Scientist: The target is bacterial 2-C-methyl-D-erythritol 2,4-cyclodiphosphate synthase, an enzyme of isoprenoid precursor synthesis. What is the site like?

Colleague: It is mostly helical, with neighbouring strands and loops, and mixes hydrophobic side chains with polar ones.

Scientist: The target sequence is: MIGIGFDVHKLVEERPLVLAGVTIPSEKGALAHSDGDVILHALCDALLGAMGAGDIGDHFPDTDPQWKGASSSVFVHHVTLLMQERGLVIVNIDCTLVLQEPKIAAYKHEMKSAIAALCSIPESRVNIKATTNEHLGYVGRNEGVHAFVVCELQKL

The starting design, an 81-residue minibinder, is: MVLKFILELEDAEVEVEIYDEDLGPELADRYLAKARYRVKETGDSFTYQYFIKKKDVEDEEKLYAKARKMAEIHKRIFSNQ

This is the structural model for those sequences.
């Protein structure tokens, strides 16, 4: 069972940049109601997609005040509980980050470890890839960030 | 920490800690379980998490049955790396 997730956030000054649960030193961070973690949001969508269970907005509507200010890890916990109740396990998680600045190579190990711990899988089953947008478009002008996540689930 | 216990298996020992973490409103009836699985022969270990209903923690048979099921699942997950 394969799922894909995609998320995007506007980058603004004087906000923290949180990616895969890791706060990264940066001049800009995500403008969001949550912690703006595009990787964890895309991860939730990928897991939900693999289960045929809709998308993150179906489960955590922006209009529902109980989710206001929630950490993205709360969404991951909910989705992993649903996965567990359906007798499903994660085989692999592959993340692509499209971000012009800052460079995140020094944080990849910590990001992989954080996702692996949240998902209760070995670090070898989580991969983090990053690329710039070659200074093209709003991502290239450091005005936005994209995350793509592909996952594979299997039945126990 | 609400509870700590050890699940003894033939070839492994699993140390489980149960926490009353803020998991959000839809998981308010759940505790977070954090487990360390240790292979007796080699000392190799791995960690994992799972959720358990708060009412099931009070039932020793259900507590240990869930712990055993989760250990079996994660042994297979971590053995395939």
């Amino acid at each position: 069972m394969i799922g894909i997730g995609f998320d995007v956030h506007k980058l603004v000054e004087e906000r923290p940049l949180v990616l895969a649960g890791v706060t990264i030193p940066s001049e800009k961070g995500a403008l969001a109601h949550s912690d703006g973690d595009v990787i964890l949001h895309a991860l939730c969508d990928a897991l939900l997609g693999a289960m045929g269970a809709g998308d993150i907005g179906d489960h955590f509507p922006d209009t529902d005040p109980q989710w206001k200010g929630a950490s993205s890890s709360v969404f991951v916990h909910h989705v992993t509980l649903l996965m567990q109740e359906r007798g499903l396990v994660i085989v692999n998680i592959d993340c692509t980050l499209v971000l012009q600045e800052p460079k995140i190579a020094a944080y990849k190990h910590e990001m992989k470890s954080a996702i692996a711990a949240l998902c209760s899988i070995p670090e070898s089953r989580v991969n983090i890839k990053a690329t710039t947008n070659e200074h093209l478009g709003y991502v290239g002008r450091n005005e936005g960030v994209h995350a793509f996540v592909v996952c594979e689930l299997q039945k126990l | 920490m609400v509870l700590k216990f050890i699940l003894e298996l033939e070839d492994a020992e699993v140390e489980v800690e149960i926490y009353d973490e803020d998991l959000g409103p839809e998981l308010a009836d759940r505790y977070l379980a954090k487990a360390r699985y240790r292979v007796k022969e080699t000392g190799d270990s791995f960690t994992y998490q799972y959720f358990i209903k708060k009412k099931d923690v009070e039932d020793e048979e259900k507590l240990y049955a869930k712990a055993r099921k989760m250990a079996e699942i994660h042994k297979r997950i971590f053995s395939n790396q």

Colleague: Every structure and every shift in binding here is computed, not measured.

Scientist: The first round makes Y64R and F78M in the binder's second helix. What do the original residues touch?

Colleague: Tyr64 has no lasting contact, while Phe78 lies against the target's Ser120, Ile121 and Pro122. The pair is predicted to weaken binding, so the start remains our baseline, the best design so far. Arg64 finds no partner, Met78 keeps only Pro122, and binder Ile77 loses target Ile121. A ring may cover this loop better, though either change could contribute.

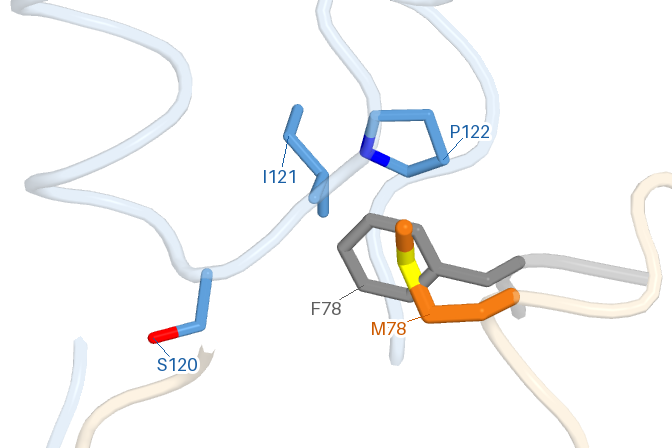
F78M beside target Ser120, Ile121 and Pro122, with the old side chain gray, the new one orange and target residues blue. Throughout, dashed lines are the polar contacts of just the one model drawn; a bond that most other predictions lack is treated as absent in the text.

Scientist: What about G24W with F78W?

Colleague: Binder Gly24, in a loop, only grazes target Val74, and Phe78 covers the target loop just described. Predicted binding weakens sharply. The variant cannot be placed reliably, so its contacts are unknown. Two bulky indole rings may simply be hard to accommodate.

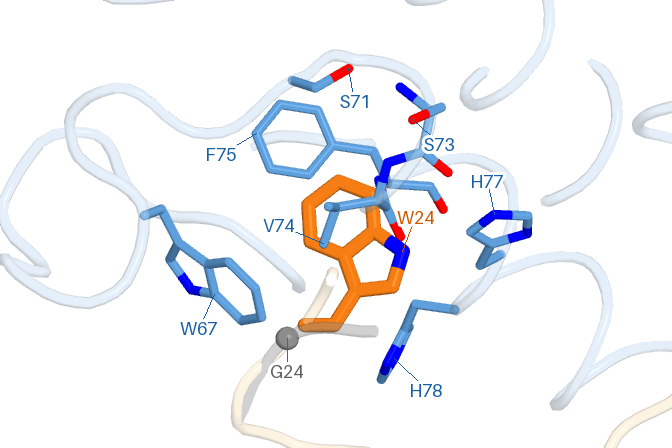
G24W, with the variant laid onto the earlier design's pose, near target Trp67, Val74 and His78.

Scientist: And L23Y together with Y50R?

Colleague: The binder's loop residue Leu23 rests on target His77, and Tyr50, in its fourth strand, brushes target Gln84. This round is predicted to weaken binding. Again no trustworthy pose emerges, so contacts cannot explain the result.

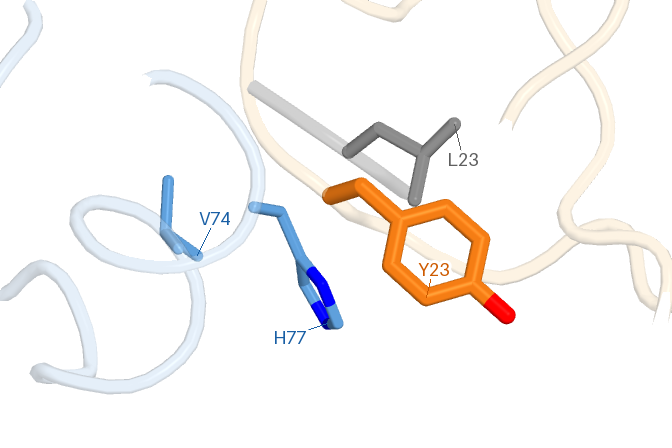
L23Y beside target Val74 and His77.

Scientist: What does E26S do alone?

Colleague: Glu26, in the binder's loop, leans on target Trp67 and His78 and hydrogen-bonds to the latter. The change is predicted to strengthen binding greatly, and it enters the baseline. Serine keeps the hydrogen bond with a much shorter side chain. It plausibly avoids the cost of immobilising a flexible glutamate and stripping water from its charge.

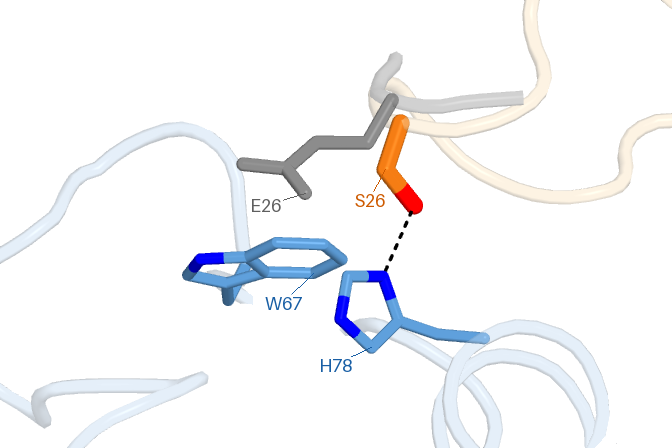
E26S beside target Trp67 and His78.

Scientist: Next come R76L and I77V, in the binder's second helix.

Colleague: Arg76 hardly reaches target Leu156, while Ile77 sits against target Val89 and Ile121. Together the changes are predicted to strengthen binding, and both are carried forward. Their own partners stay the same, but binder Phe51 gains contact with target Thr80 and a backbone hydrogen bond to target Gln84, which binder Met70 now touches too. The binder may settle more snugly, though neither change can be credited alone.

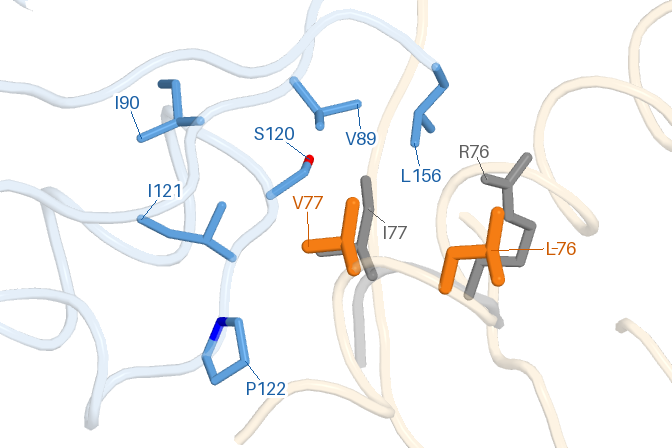
I77V and R76L near target Val89, Ile121 and Leu156.

Scientist: From that baseline, how do V77H and Q81Y fare?

Colleague: Val77 contacts target Val89 and Ile121, and Gln81, the binder's last residue, meets target Pro122. Binding is expected to weaken severely. Both new residues hydrogen-bond to the backbone of target Ile90, and Tyr81 touches target Pro122 and Arg125. However, His77 loses Ile121, and binder Phe78 loses target Ser120. Added hydrogen bonds may not repay putting a polar ring on a hydrophobic patch.

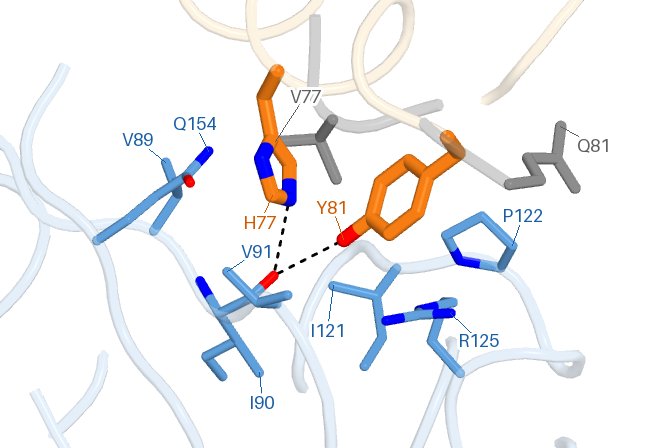
V77H and Q81Y among target Val89, Ile90, Ile121, Pro122 and Arg125.

Scientist: Back in the binder's loop, what about P25K with S26L?

Colleague: Pro25 lies on target Gln66 and Trp67, while Ser26 touches Trp67 and hydrogen-bonds to target His78. The prediction is much weaker binding. Lys25 keeps Gln66, adding a backbone hydrogen bond, but leaves Trp67. Leu26 touches only His78, and its side chain cannot hydrogen-bond. Losing proline's rigidity and losing serine's hydroxyl could both matter.

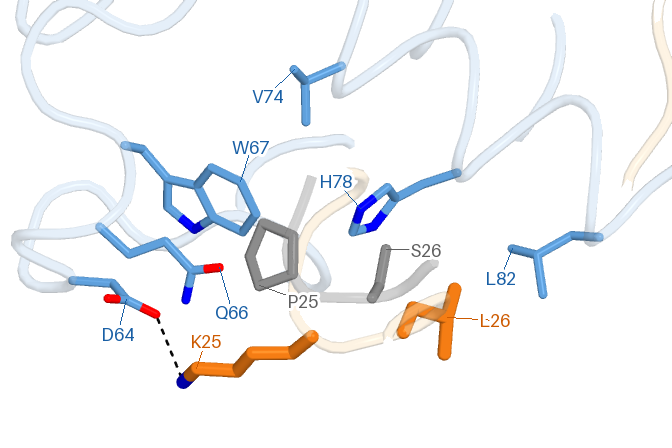
S26L and P25K near target Gln66, Trp67 and His78.

Scientist: What happens with F51L, in the binder's fourth strand?

Colleague: Phe51 spans target His77, Thr80 and Leu81, with its backbone bonded to Gln84. This single change is predicted to weaken binding greatly. Leucine retains only Leu81. Binder Leu27 and Arg30 lose that same target residue, and binder Pro25 loses target Trp67, although binder Gln81 gains a hydrogen bond to target Ser124. The broad ring probably seats its neighbours in a way that smaller leucine cannot.

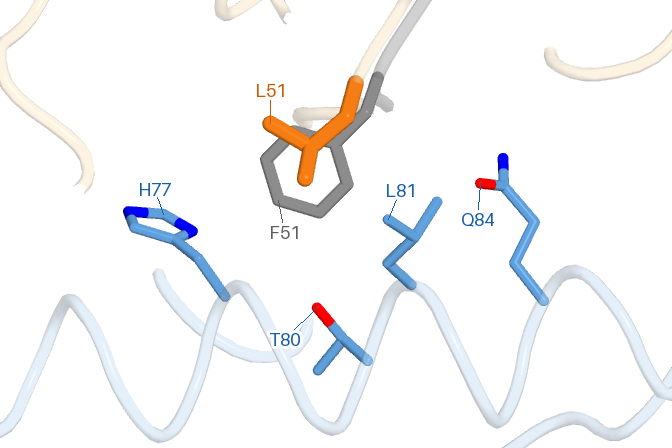
F51L beside target His77, Thr80, Leu81 and Gln84.

Scientist: And Q81S, at the binder's tail?

Colleague: Gln81 rests against target Pro122. Predicted binding is essentially unchanged, and the baseline keeps glutamine. Serine gives up Pro122 and just skims target Arg125, suggesting that this terminal contact is worth little.

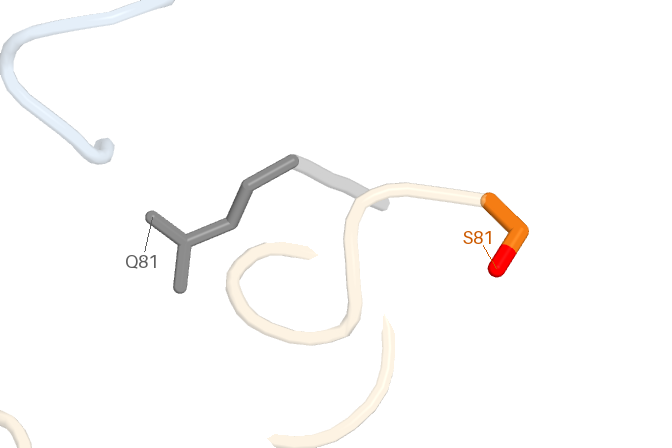
Q81S, with the old binder laid onto the new pose and no target residue close enough to draw.

Scientist: The next round combines R30L and L76F.

Colleague: Arg30, in the binder's third strand, touches target Leu81 and forms a salt bridge with target Glu85. Leu76 only brushes target Leu156. The combination is predicted to weaken binding. Phe76 now rests on Leu156, and Leu30 keeps Leu81 but loses the salt bridge. Elsewhere a backbone hydrogen bond to target His78 appears, while binder Pro25, Leu27 and Phe51 lose some packing. Those losses and the missing charge pair may outweigh the gains.

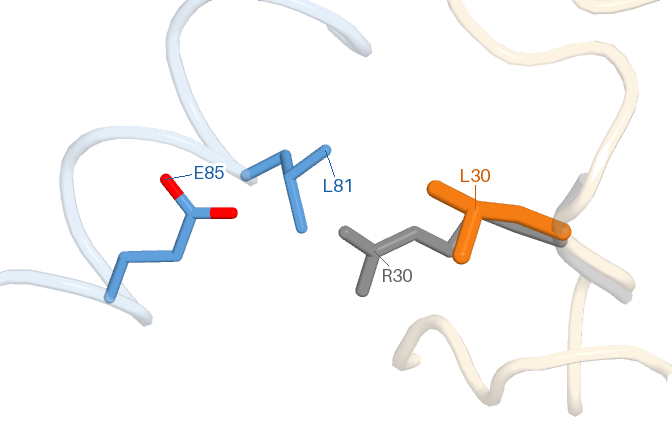
R30L beside target Leu81 and Glu85.

Scientist: What if R30F comes with F51W?

Colleague: Arg30 has its Leu81 and Glu85 contacts on the target, and Phe51 covers the same helix from His77 to Gln84. Modelled binding stays about level, so neither change is kept. Phe30 holds Leu81 without the salt bridge. Trp51 lies on target His77, Leu81 and Gln84, keeps the backbone bond and hydrogen-bonds to Thr80, while binder Pro25 and Gln49 lose contacts. The larger ring may offset the losses, but the effects cannot be separated.

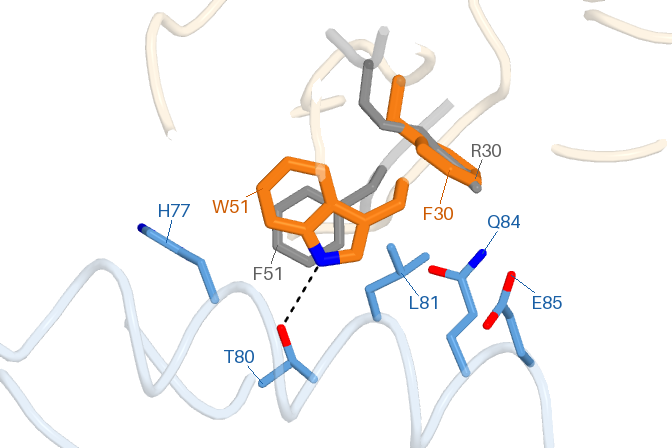
F51W and R30F near target His77, Thr80, Leu81, Gln84 and Glu85.

Scientist: How about P25K paired with H74K?

Colleague: Pro25 contacts target Gln66 and Trp67, and His74, in the binder's second helix, scarcely meets target Ser120. A large weakening of binding is predicted. Lys74 hydrogen-bonds to the Ser120 backbone, while Lys25 again holds Gln66 and abandons Trp67. Both rounds containing P25K suffer heavily, which points toward a need for proline, although neither isolates it.

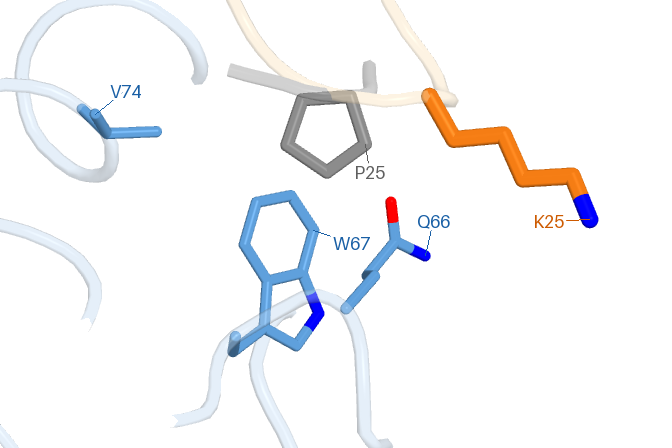
P25K near target Gln66, Trp67 and Val74.

Scientist: What do K66M and L76W do in the binder's second helix?

Colleague: Lys66 is only in glancing contact with target Gln84, as Leu76 is with target Leu156. The pair is predicted to strengthen binding and joins the baseline. Met66 remains marginal, but Trp76 spreads across target Val89, Gln154 and Leu156. Covering that largely hydrophobic surface is the likelier explanation, though Met66 may help too.

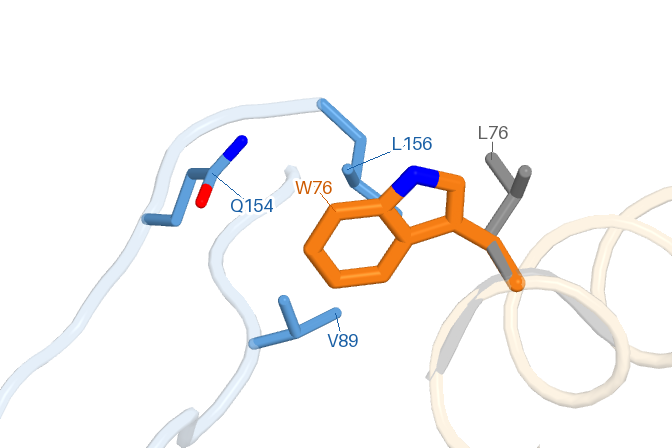
L76W beside target Val89, Gln154 and Leu156.

Scientist: And G24V on that baseline?

Colleague: Binder Gly24 has just its faint contact with target Val74. Valine is predicted to weaken binding. It reaches target Trp67 and Val74, but binder Leu23 comes off target His77, and binder Ser26 stops packing against target His78. Binder Gln49 also shifts its hydrogen bond from the backbone of target Leu118 to Ala117. Glycine may permit a loop shape that a branched side chain disturbs.

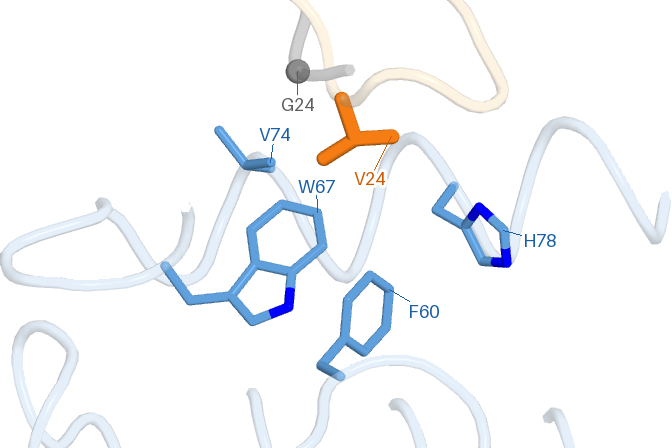
G24V near target Trp67, Val74 and His78.

Scientist: What comes of L23F with F78Y?

Colleague: Leu23 sits on target His77, and Phe78 on target Ser120, Ile121 and Pro122. Expected binding weakens, so both changes are dropped. Phe23 adds target Val74, and Tyr78 adds a hydrogen bond to the Ile121 backbone. Yet binder Pro25, Ser26 and Phe51 lose packing against target Trp67, His78 and Thr80, respectively. The extra bulk may nudge the rest of the interface out of place.

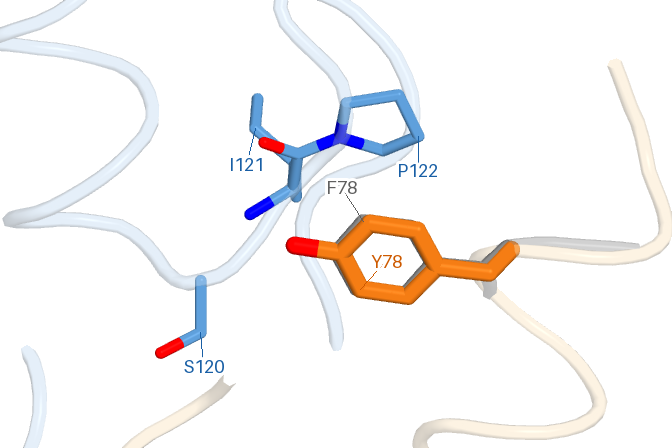
F78Y beside target Ser120, Ile121 and Pro122.

Scientist: And Q81F?

Colleague: Binder Gln81 still touches target Pro122. The change leaves predicted binding about the same and is not kept. Phenylalanine lies on target Val91 and Arg125 instead. With serine also neutral, this position seems tolerant, which suggests that V77H is the more damaging part of the earlier pair with Q81Y.

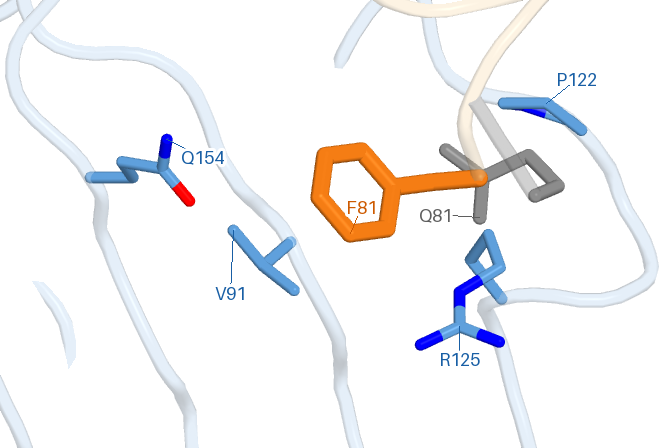
Q81F near target Val91, Pro122 and Arg125.

Scientist: Which design ranks best overall?

Colleague: The one carrying E26S, K66M, R76W and I77V relative to the start, with far stronger predicted binding and a confidently modelled interface. Its sequence is: MVLKFILELEDAEVEVEIYDEDLGPSLADRYLAKARYRVKETGDSFTYQYFIKKKDVEDEEKLYAMARKMAEIHKWVFSNQ

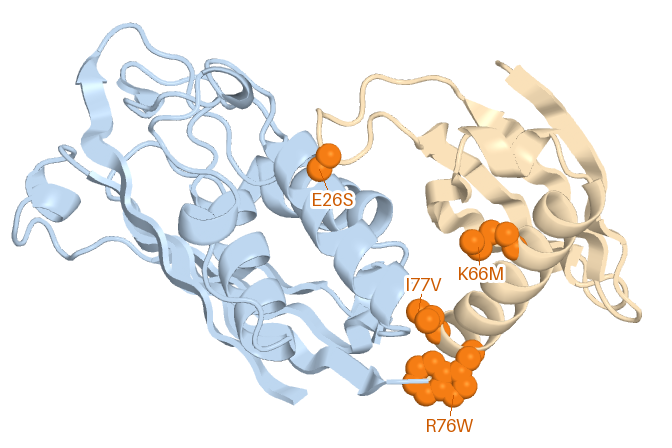
The whole final complex, with the target pale blue, the binder pale orange and side chains that differ from the start as orange spheres.

Scientist: So what does this target want from a binder?

Colleague: The predictions favor an aromatic ring at binder position 51, against target His77, Thr80 and Leu81, with binder Arg30 pairing with target Glu85 nearby. In the binder's loop they favor Leu23, Gly24, Pro25 and a small polar Ser26 that hydrogen-bonds to target His78. Along the binder's second helix they favor Trp76 over target Val89 and Leu156, compact hydrophobic Val77 against target Val89 and Ile121, and Phe78 on the target loop around Pro122. Binder position 81 appears to matter little.

They argue against shrinking the binder's Phe51 to leucine or enlarging Gly24. Less certainly, because those changes come in pairs, they disfavor lysine at 25, leucine at 26, histidine at 77, aromatic rings at 23 and replacements for Phe78. An added contact seems to help little when it costs packing elsewhere.